The surface covered by the binder in this run is a patch of β-strands and neighboring loops on a DUF3060 domain-containing protein from Mycobacteriaceae. The sequence shown may be just one domain of that protein.

Target: MNWTTVAGALATCVVTIAVTPAAPPPAAHAKNGDTHVTGQGLEQTLDCNESTLIVNGTSNIVTAKGTCWAVTVMGSSNTVVADTVVNDITVYGWDATVFYKNGDPFIWDRGRELGMVNRIQRVGP

Starting binder, a 115-residue nanobody: EVQLVESGGGLVQTGDSLRLSCAASGSIDSFRAIAWFRQAPGKQRELVARVRSDGSTYYADFAKVRFTISRDTAKQTVYLQMSSLRPEDTAVYYCAVRGEFSSYWGQGTQVTVSS

Predicted complex (target, then binder):
Amino acid sequence: MNWTTVAGALATCVVTIAVTPAAPPPAAHAKNGDTHVTGQGLEQTLDCNESTLIVNGTSNIVTAKGTCWAVTVMGSSNTVVADTVVNDITVYGWDATVFYKNGDPFIWDRGRELGMVNRIQRVGP
Amino acid sequence: EVQLVESGGGLVQTGDSLRLSCAASGSIDSFRAIAWFRQAPGKQRELVARVRSDGSTYYADFAKVRFTISRDTAKQTVYLQMSSLRPEDTAVYYCAVRGEFSSYWGQGTQVTVSS
């Protein structure tokens, strides 16, 4: 049984039922709040817009433009490429890759505390 | 769930000082960082200052000299001391905290600086 709630789609429109209203208010309000990417094999480019970017699931690739307040990566084999991260980059999973170009974030590799390997690296300005 | 309430905003004159307060419904020691953001009419929200749990601070360039962020754990309150205010500092100021997984935001307090 796949827990890819990738189909968080279910929450988005369809599953439990599809659709109707109890799903999120179609939240066009990622501005200033959390931005969530959860799935399997998703590939997304987004404007972080000062939010906390939270990536969970497996093998997702997220390109985060603009400025992120923070980045949190869970799950496995997720990749984040961010322009700017201000406060922190925190990784709880394994085999994650987080590249960032600007900012002076605190790096918190919590997976490494459990023997997991992650790559969190500043890349060229 | 964390609730944050900002206060201390108002109408002031260029050159004045003002201290904003952010009261939290929980222990501010448990958050990784606490920050002030601001949003002027027609602009995107921007970071003003943040303080981490280890005491380290960060300030945006426009704030480095004129603003100071601080916290009072006994009162569960975070402050933004603003000095030498200018009309371009006019904005709604938001308090935000960074928890372990998410961030939480207050409703904002208006600061208006007249020339």
């Amino acid at each position: 049984m796949n827990w890819t709630t990738v189909a968080g789609a279910l929450a988005t429109c369809v599953v439990t039922i599809a659709v109707t209203p109890a799903a999120p208010p179609p939240a066009a309000h990622a501005k200033n709040g959390d931005t969530h990417v959860t799935g399997q094999g998703l590939e997304q480019t987004l404007d972080c817009n000062e939010s906390t970017l939270i990536v969970n699931g497996t093998s997702n690739i997220v390109t985060a433009k603009g400025t992120c307040w923070a980045v949190t990566v869970m799950g496995s084999s997720n990749t984040v490429v961010a322009d700017t991260v201000v406060n922190d980059i925190t990784v709880y999973g394994w085999d994650a890759t987080v590249f960032y170009k600007n900012g002076d974030p605190f790096i918190w590799d919590r997976g490494r505390e459990l023997g997991m390997v992650n790559r969190i690296q500043r890349v060229g300005p | 769930e964390v609730q944050l309430v900002e206060s201390g905003g108002g109408l002031v004159q260029t050159g004045d000082s003002l201290r904003l307060s952010c009261a939290a419904s929980g222990s501010i020691d448990s958050f990784r960082a606490i920050a002030w953001f601001r949003q002027a009419p027609g602009k995107q929200r921007e970071l003003v200052a943040r303080v981490r749990s280890d005491g380290s601070t960060y300030y945006a360039d426009f704030a480095k000299v004129r603003f100071t962020i601080s916290r009072d754990t006994a009162k569960q309150t975070v402050y933004l001391q603003m000095s030498s205010l200018r009309p371009e500092d006019t904005a709604v100021y938001y308090c935000a905290v960074r928890g372990e997984f998410s961030s939480y935001w207050g409703q904002g307090t208006q600061v208006t600086v007249s020339s």

Numbering is sequential along each chain and follows no antibody scheme. All structures and binding effects are computed, not measured. Each trial mutates the incumbent, the best design so far, and is compared with it. The starting design has no reliably predicted binding pose.

Trial 1. What happens when the binder's Phe101, in CDR3, is mutated to Ile?

Result: Predicted affinity rises, and this design becomes the incumbent. A defined pose emerges, with Ile101 resting against the target's Ile54 and Met74 and hydrogen bonding through its backbone to Thr72. Isoleucine is smaller than phenylalanine and favors an extended backbone, which may suit these strand residues.

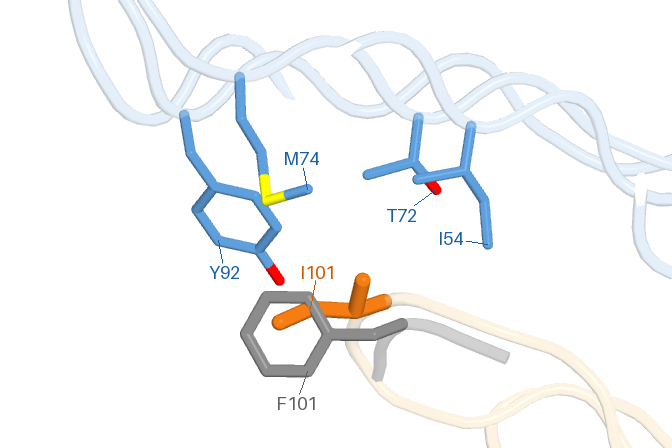
Phe101 to Ile near the target's Ile54, Thr72, Met74 and Tyr92, with the old side chain gray, the new one orange and target residues blue. In every panel, a dashed line is a polar contact in that particular model; the description keeps to bonds found in a majority of the models.

Trial 2. How does the binder fare with Arg32 to Pro in CDR1, together with Ile101 to Leu?

Result: The modelled interface deteriorates sharply, leaving no dependable pose. In the incumbent, Arg32 forms a salt bridge with the target's Asp88 and hydrogen bonds to Thr90 and Tyr92. Proline's side chain can do neither, but position 101 also changes, so this trial cannot divide the blame.

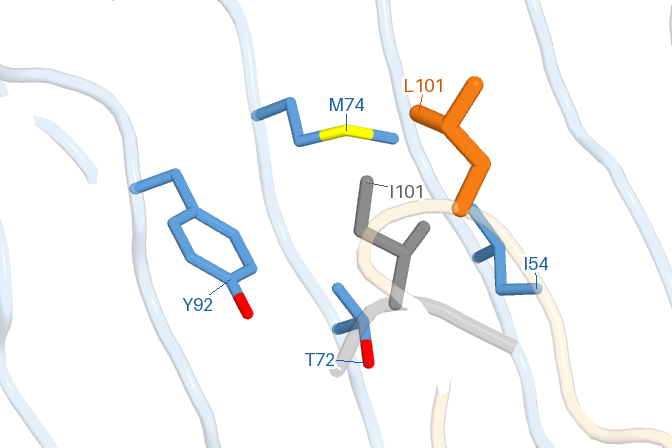
Ile101 to Leu beside the target's Ile54, Thr72, Met74 and Tyr92.

Trial 3. What follows from Arg52 to Val in CDR2, combined with Arg98 to Ser in CDR3?

Result: The pair is computed to be highly unfavorable, and the pose becomes uncertain. The binder's Arg52 hydrogen bonds to the target's Asn87 and the backbone of Asp104. Arg98 lies against the target's Trp69 and Ala70, hydrogen bonds to Thr72 and pairs with Asp88. Both replacements are short and uncharged, probably unable to span these sites.

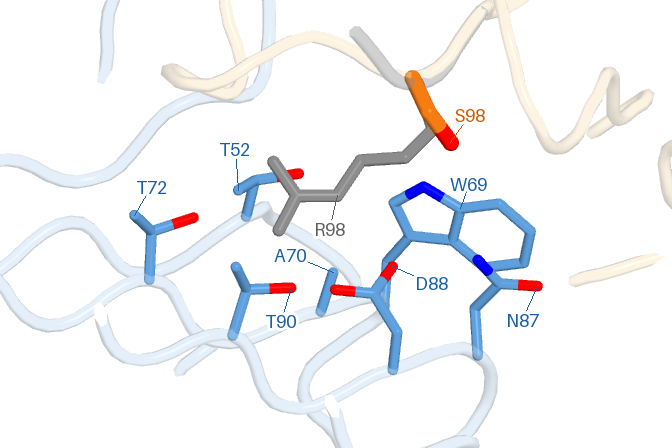
Arg98 to Ser, laid onto the incumbent's pose, near the target's Trp69, Ala70, Thr72 and Asp88.

Trial 4. Suppose the binder takes Arg32 to Gln and Arg98 to Ile. What is predicted?

Result: Predicted affinity falls steeply, again without a trustworthy pose. Glutamine can hydrogen bond and isoleucine can pack, but neither is charged. Removing both salt-bridge partners of the target's Asp88 is a plausible cause.

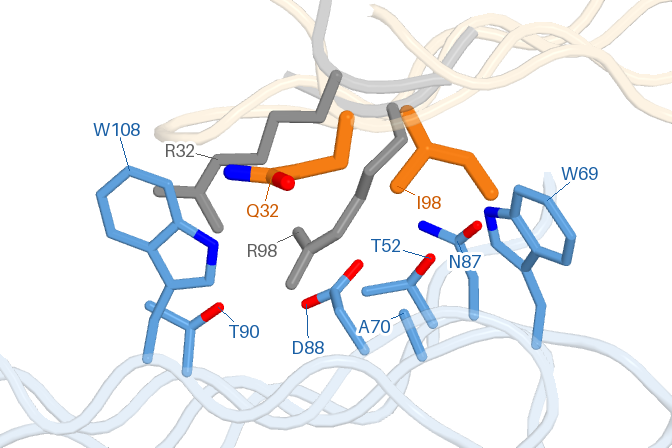
Arg32 to Gln and Arg98 to Ile, laid onto the incumbent's pose, near the target's Trp69, Asp88, Thr90 and Trp108.

Trial 5. What is the effect of two CDR2 mutations, Arg50 to Ser and Ser56 to Pro?

Result: The modelled interface improves, and both mutations are carried forward. The binder's Arg50 lay against the target's Trp69 and hydrogen bonded to Asn87; Ser50 still touches Trp69 and now hydrogen bonds to it. Position 56 has no lasting target contact as either residue.

Elsewhere, the binder's Leu47 backbone gains a hydrogen bond to the target's Glu50, Arg52 settles against target Asn87, and Ser103 bonds to target Asp34. Serine may let the binder seat better around the tryptophan, and proline may stiffen CDR2, but their effects are not separated.

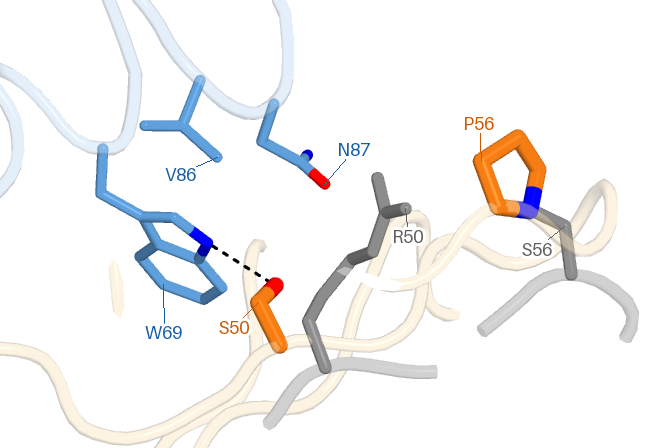
Arg50 to Ser and Ser56 to Pro, with the target's Trp69, Val86 and Asn87.

Trial 6. What does Ile101 to Leu do on its own?

Result: This variant is far inferior by the score. Leu101 leans on the target's Tyr92, giving up the packing on Met74 and the backbone bond to Thr72. The two residues are isomers, so shape is the likely issue: isoleucine branches at the β-carbon, and leucine one carbon farther out.

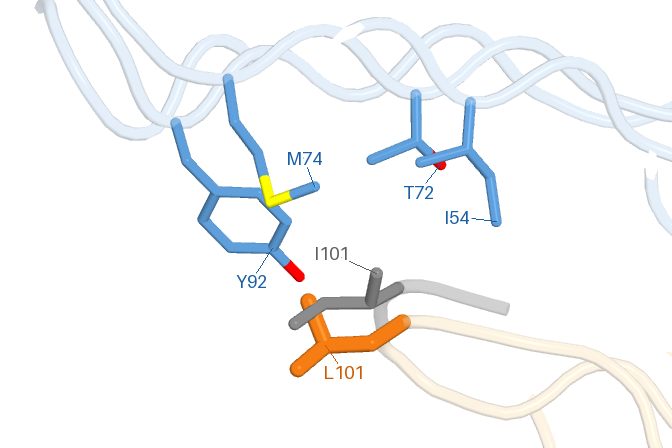
Ile101 to Leu among the target's Ile54, Thr72, Met74 and Tyr92.

Trial 7. How does the binder respond to Ile34 to Leu in CDR1 and Ala96 to Ser in CDR3?

Result: It comes out behind in the prediction. Both original residues only graze the target's Trp69; Ser96 still does, while Leu34 has no consistent contact. The hydrogen bonds from binder Ser50 to Trp69 and from binder Ser103 to target Asp34 disappear, suggesting an indirect effect on how the loops sit.

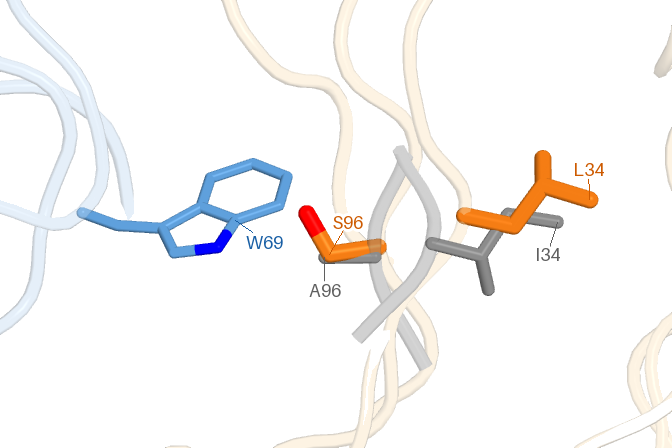
Ile34 to Leu and Ala96 to Ser, with the target's Trp69.

Trial 8. What comes of Gly99 to Leu in the binder's CDR3?

Result: The mutation is computed to be strongly unfavorable. Neither residue holds a contact with the target, but other contacts rearrange. The binder's Arg32 loses its bond to target Tyr92, Glu100 bonds to that tyrosine through its side chain instead of its backbone, and Ile101 gains packing on Thr72. Glycine may permit a loop shape that leucine resists.

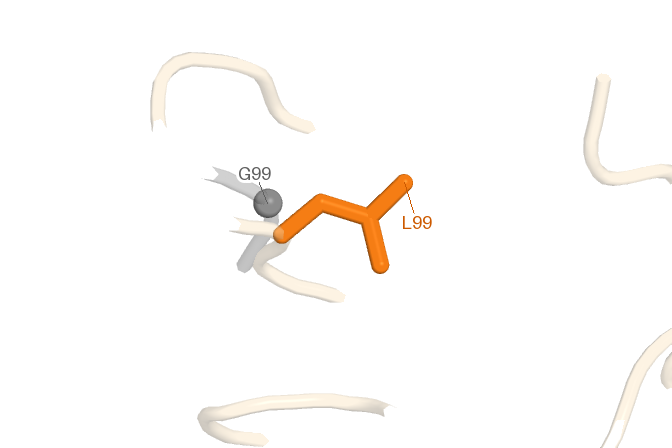
Gly99 to Leu, with no target residue close enough to draw.

Trial 9. What if the binder takes Ala35 to Phe in CDR1 and Ser103 to Tyr in CDR3?

Result: The design comes out far behind in the prediction, with no convincing pose. Ala35 sits against the target's Trp69, while Ser103 hydrogen bonds to the target's Asp34 and Thr52. Both small residues lie close to the target, so either aromatic ring could crowd the interface.

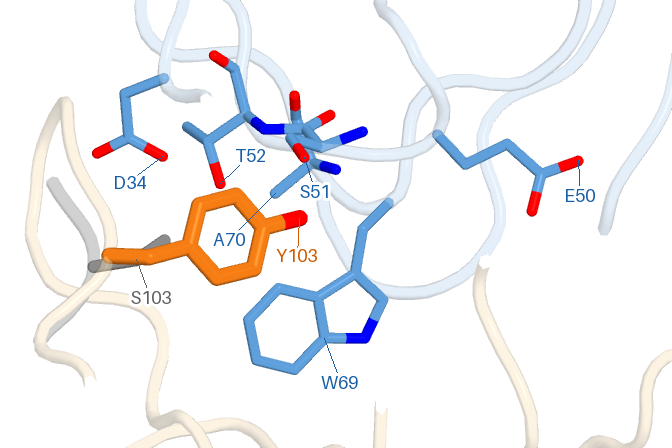
Ser103 to Tyr, laid onto the incumbent's pose, near the target's Asp34, Thr52 and Trp69.

Trial 10. How does Arg32 to Pro behave alone?

Result: There is a large fall in predicted affinity. In this incumbent, Arg32 hydrogen bonds to the target's Thr90 and Tyr92 and packs against Thr90 and Trp108, despite the like charge of target Arg110 nearby. Pro32 keeps none of these contacts and may also distort CDR1. Each mutation from trial 2 has now proved costly by itself in the model.

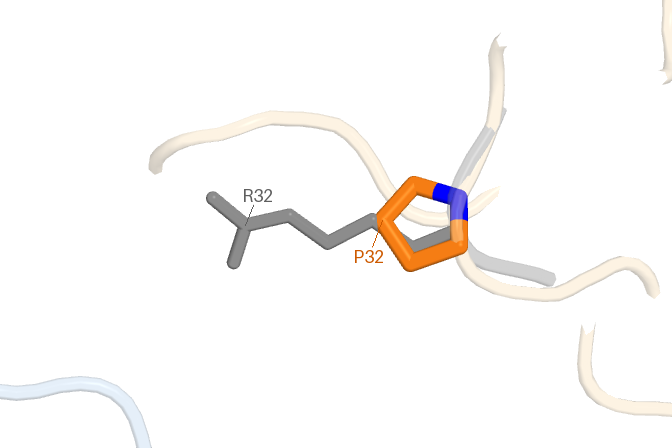
Arg32 to Pro, with the incumbent laid onto the variant's pose and no target residue close enough to draw.

Trial 11. Where does the binder stand after Arg32 to Ile and Ile101 to Val?

Result: It is inferior by the score. Ile32 packs against the target's Asp88 and Trp108, but its side chain cannot replace arginine's hydrogen bonds. Val101 keeps the Thr72 backbone bond and the Met74 contact, and adds Tyr92. Valine is β-branched too, which fits the reading of trial 6. The lost bonds at position 32 are the likelier cost, though neither mutation is isolated.

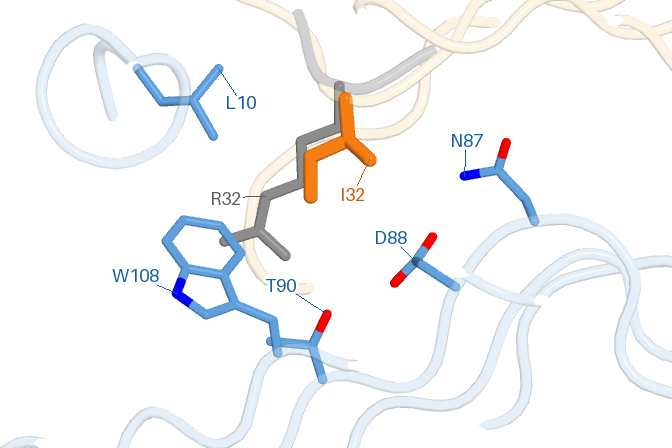
Arg32 to Ile, with the incumbent laid onto the variant's pose, near the target's Asp88, Thr90 and Trp108.

Trial 12. What do Ala33 to Pro in CDR1 and Ser50 to Arg in CDR2 produce?

Result: The modelled interface deteriorates greatly, and the pose shifts. The binder's position 33 moves from the target's Trp69 to Asn87 and Phe106. Arg50 gives up serine's bond to Trp69 and bonds to the backbones of target Val86 and Asp104. The binder's Arg52 gains a salt bridge with Asp104, but Arg32 loses its bonds to Thr90 and Tyr92. The new contacts apparently do not repay those displaced.

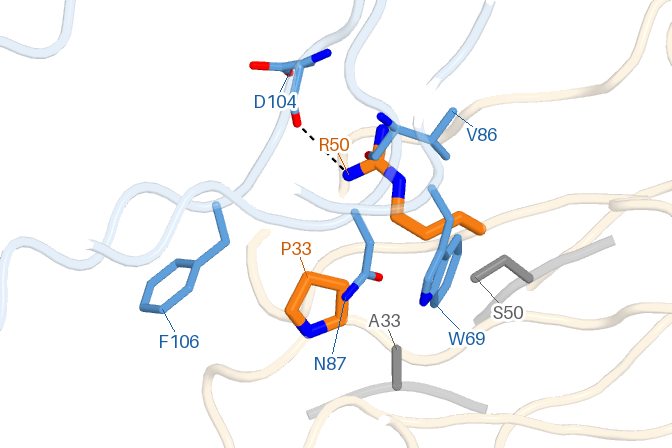
Ala33 to Pro and Ser50 to Arg near the target's Trp69, Val86, Asn87, Asp104 and Phe106.

Trial 13. What happens with Arg98 to Tyr and Ser103 to Lys, both in CDR3?

Result: Predicted affinity falls a long way, and the binder adopts a different pose. Tyr98 packs against the target's Trp69 and Trp108, without arginine's bonds to Thr72 and Asp88. Lys103 takes over the Asp88 salt bridge and reaches Thr90 and Trp108, far from serine's partners, target Asp34 and Thr52. Supplying the charge from another position seems a poor substitute for the original arrangement.

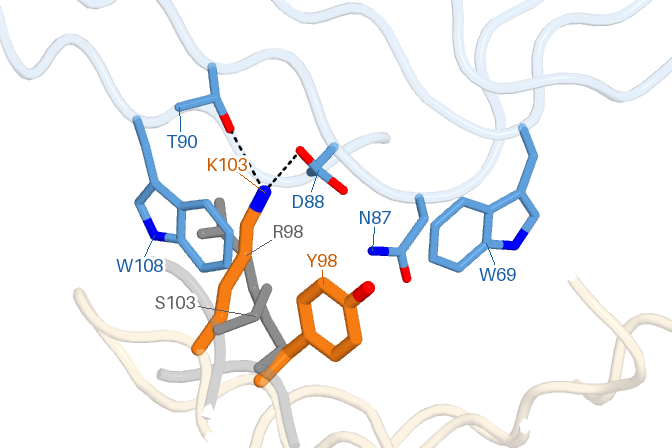
Arg98 to Tyr and Ser103 to Lys, with the incumbent laid onto the variant's pose, near the target's Trp69, Asp88, Thr90 and Trp108.

Trial 14. How does Glu100 to Gly in CDR3 affect the design?

Result: It is computed to be very unfavorable. Position 100 keeps its backbone bond to the target's Tyr92, so its own contacts do not explain the outcome. However, binder Ile101 loses its backbone bond to Thr72, and binder Leu47 leaves Trp69. A second consecutive glycine may make CDR3 too flexible.

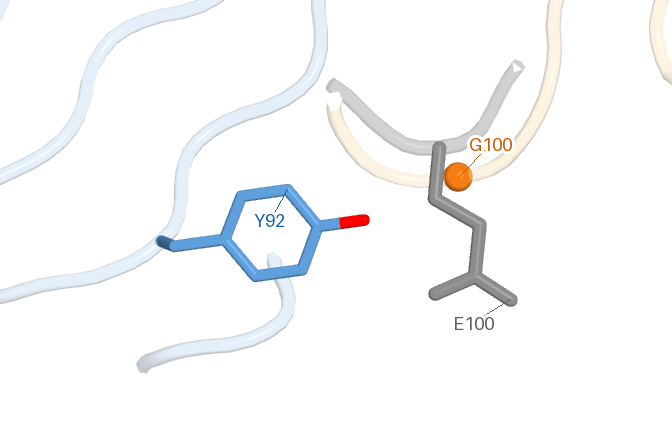
Glu100 to Gly beside the target's Tyr92.

Trial 15. What follows from Ala33 to Gly in CDR1, with Ser103 to Thr in CDR3?

Result: The pair comes out ahead in the prediction and joins the incumbent. Thr103 preserves serine's hydrogen bonds to the target's Asp34 and Thr52 and adds packing on Trp69, plausibly through its extra methyl group. Gly33 only brushes Trp69 and Asn87, where alanine packed against Trp69.

The binder's Arg32 backbone gains a bond to target Asn87 and Arg98 gains one to the backbone of target Val71, while Arg52 loses its bond to the Asn87 backbone. Either mutation, or both, could account for the gain.

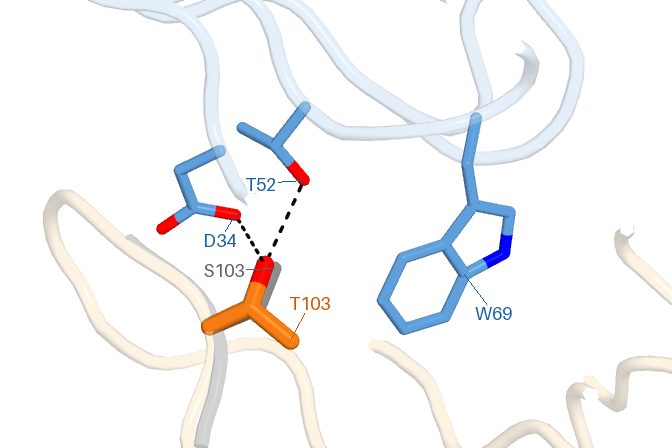
Ser103 to Thr near the target's Asp34, Thr52 and Trp69.

Trial 16. What does Gly99 to Leu do in this new incumbent?

Result: The modelled interface deteriorates severely. Leu99 again makes no stable target contact. The binder's Arg32, Glu100 and Ile101 gain packing on target Phe106, Trp108 and Thr72, respectively, but Arg32 loses its bonds to Asn87, Thr90 and Tyr92. The same outcome in two backgrounds supports a structural role for this glycine.

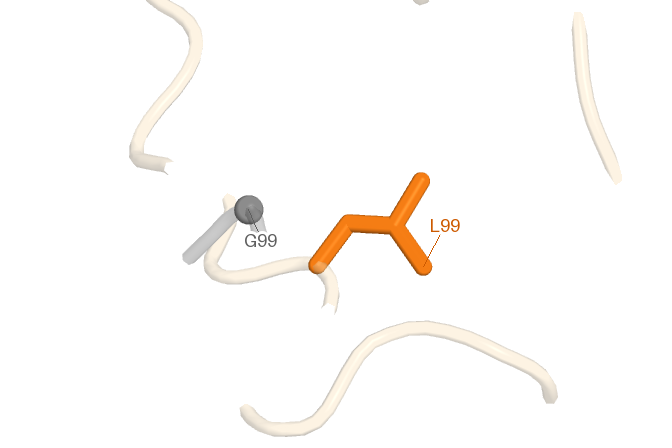
Gly99 to Leu, with no target residue near enough to be shown.

The best design overall comes from trial 15 and carries Ala33 to Gly, Arg50 to Ser, Ser56 to Pro, Phe101 to Ile and Ser103 to Thr. It is far superior to the start by the score, and its interface is predicted with confidence.

Final design: EVQLVESGGGLVQTGDSLRLSCAASGSIDSFRGIAWFRQAPGKQRELVASVRSDGPTYYADFAKVRFTISRDTAKQTVYLQMSSLRPEDTAVYYCAVRGEISTYWGQGTQVTVSS

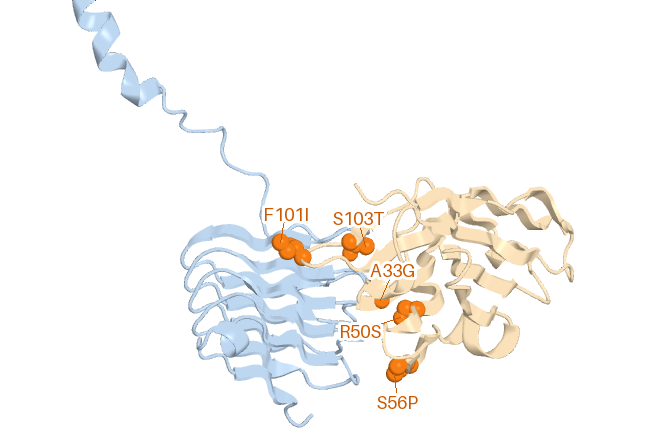
The whole final complex, with the target pale blue, the binder pale orange and side chains that differ from the start as orange spheres.

The predictions favor a binder that surrounds the target's Trp69, using small residues at 35, 50 and 103 alongside framework Phe37 and Leu47. Ser50 and Thr103 add hydrogen bonds, the latter to target Asp34 and Thr52. At 101 they favor isoleucine, packed on target Met74 with its backbone bonded to Thr72.

The polar part of the site appears to want long, hydrogen-bonding side chains. The binder's Arg32 reaches target Thr90 and Tyr92, Arg98 links Thr72 and Asp88, and Arg52 lies against Asn87 and Phe106, although the last two arginines were only replaced in paired mutations.

The predictions also favor keeping Gly99 and Glu100, probably for the shape of CDR3. They argue against proline at 32, leucine or phenylalanine at 101, and combinations that remove these arginines or put bulky residues at the small positions around Trp69.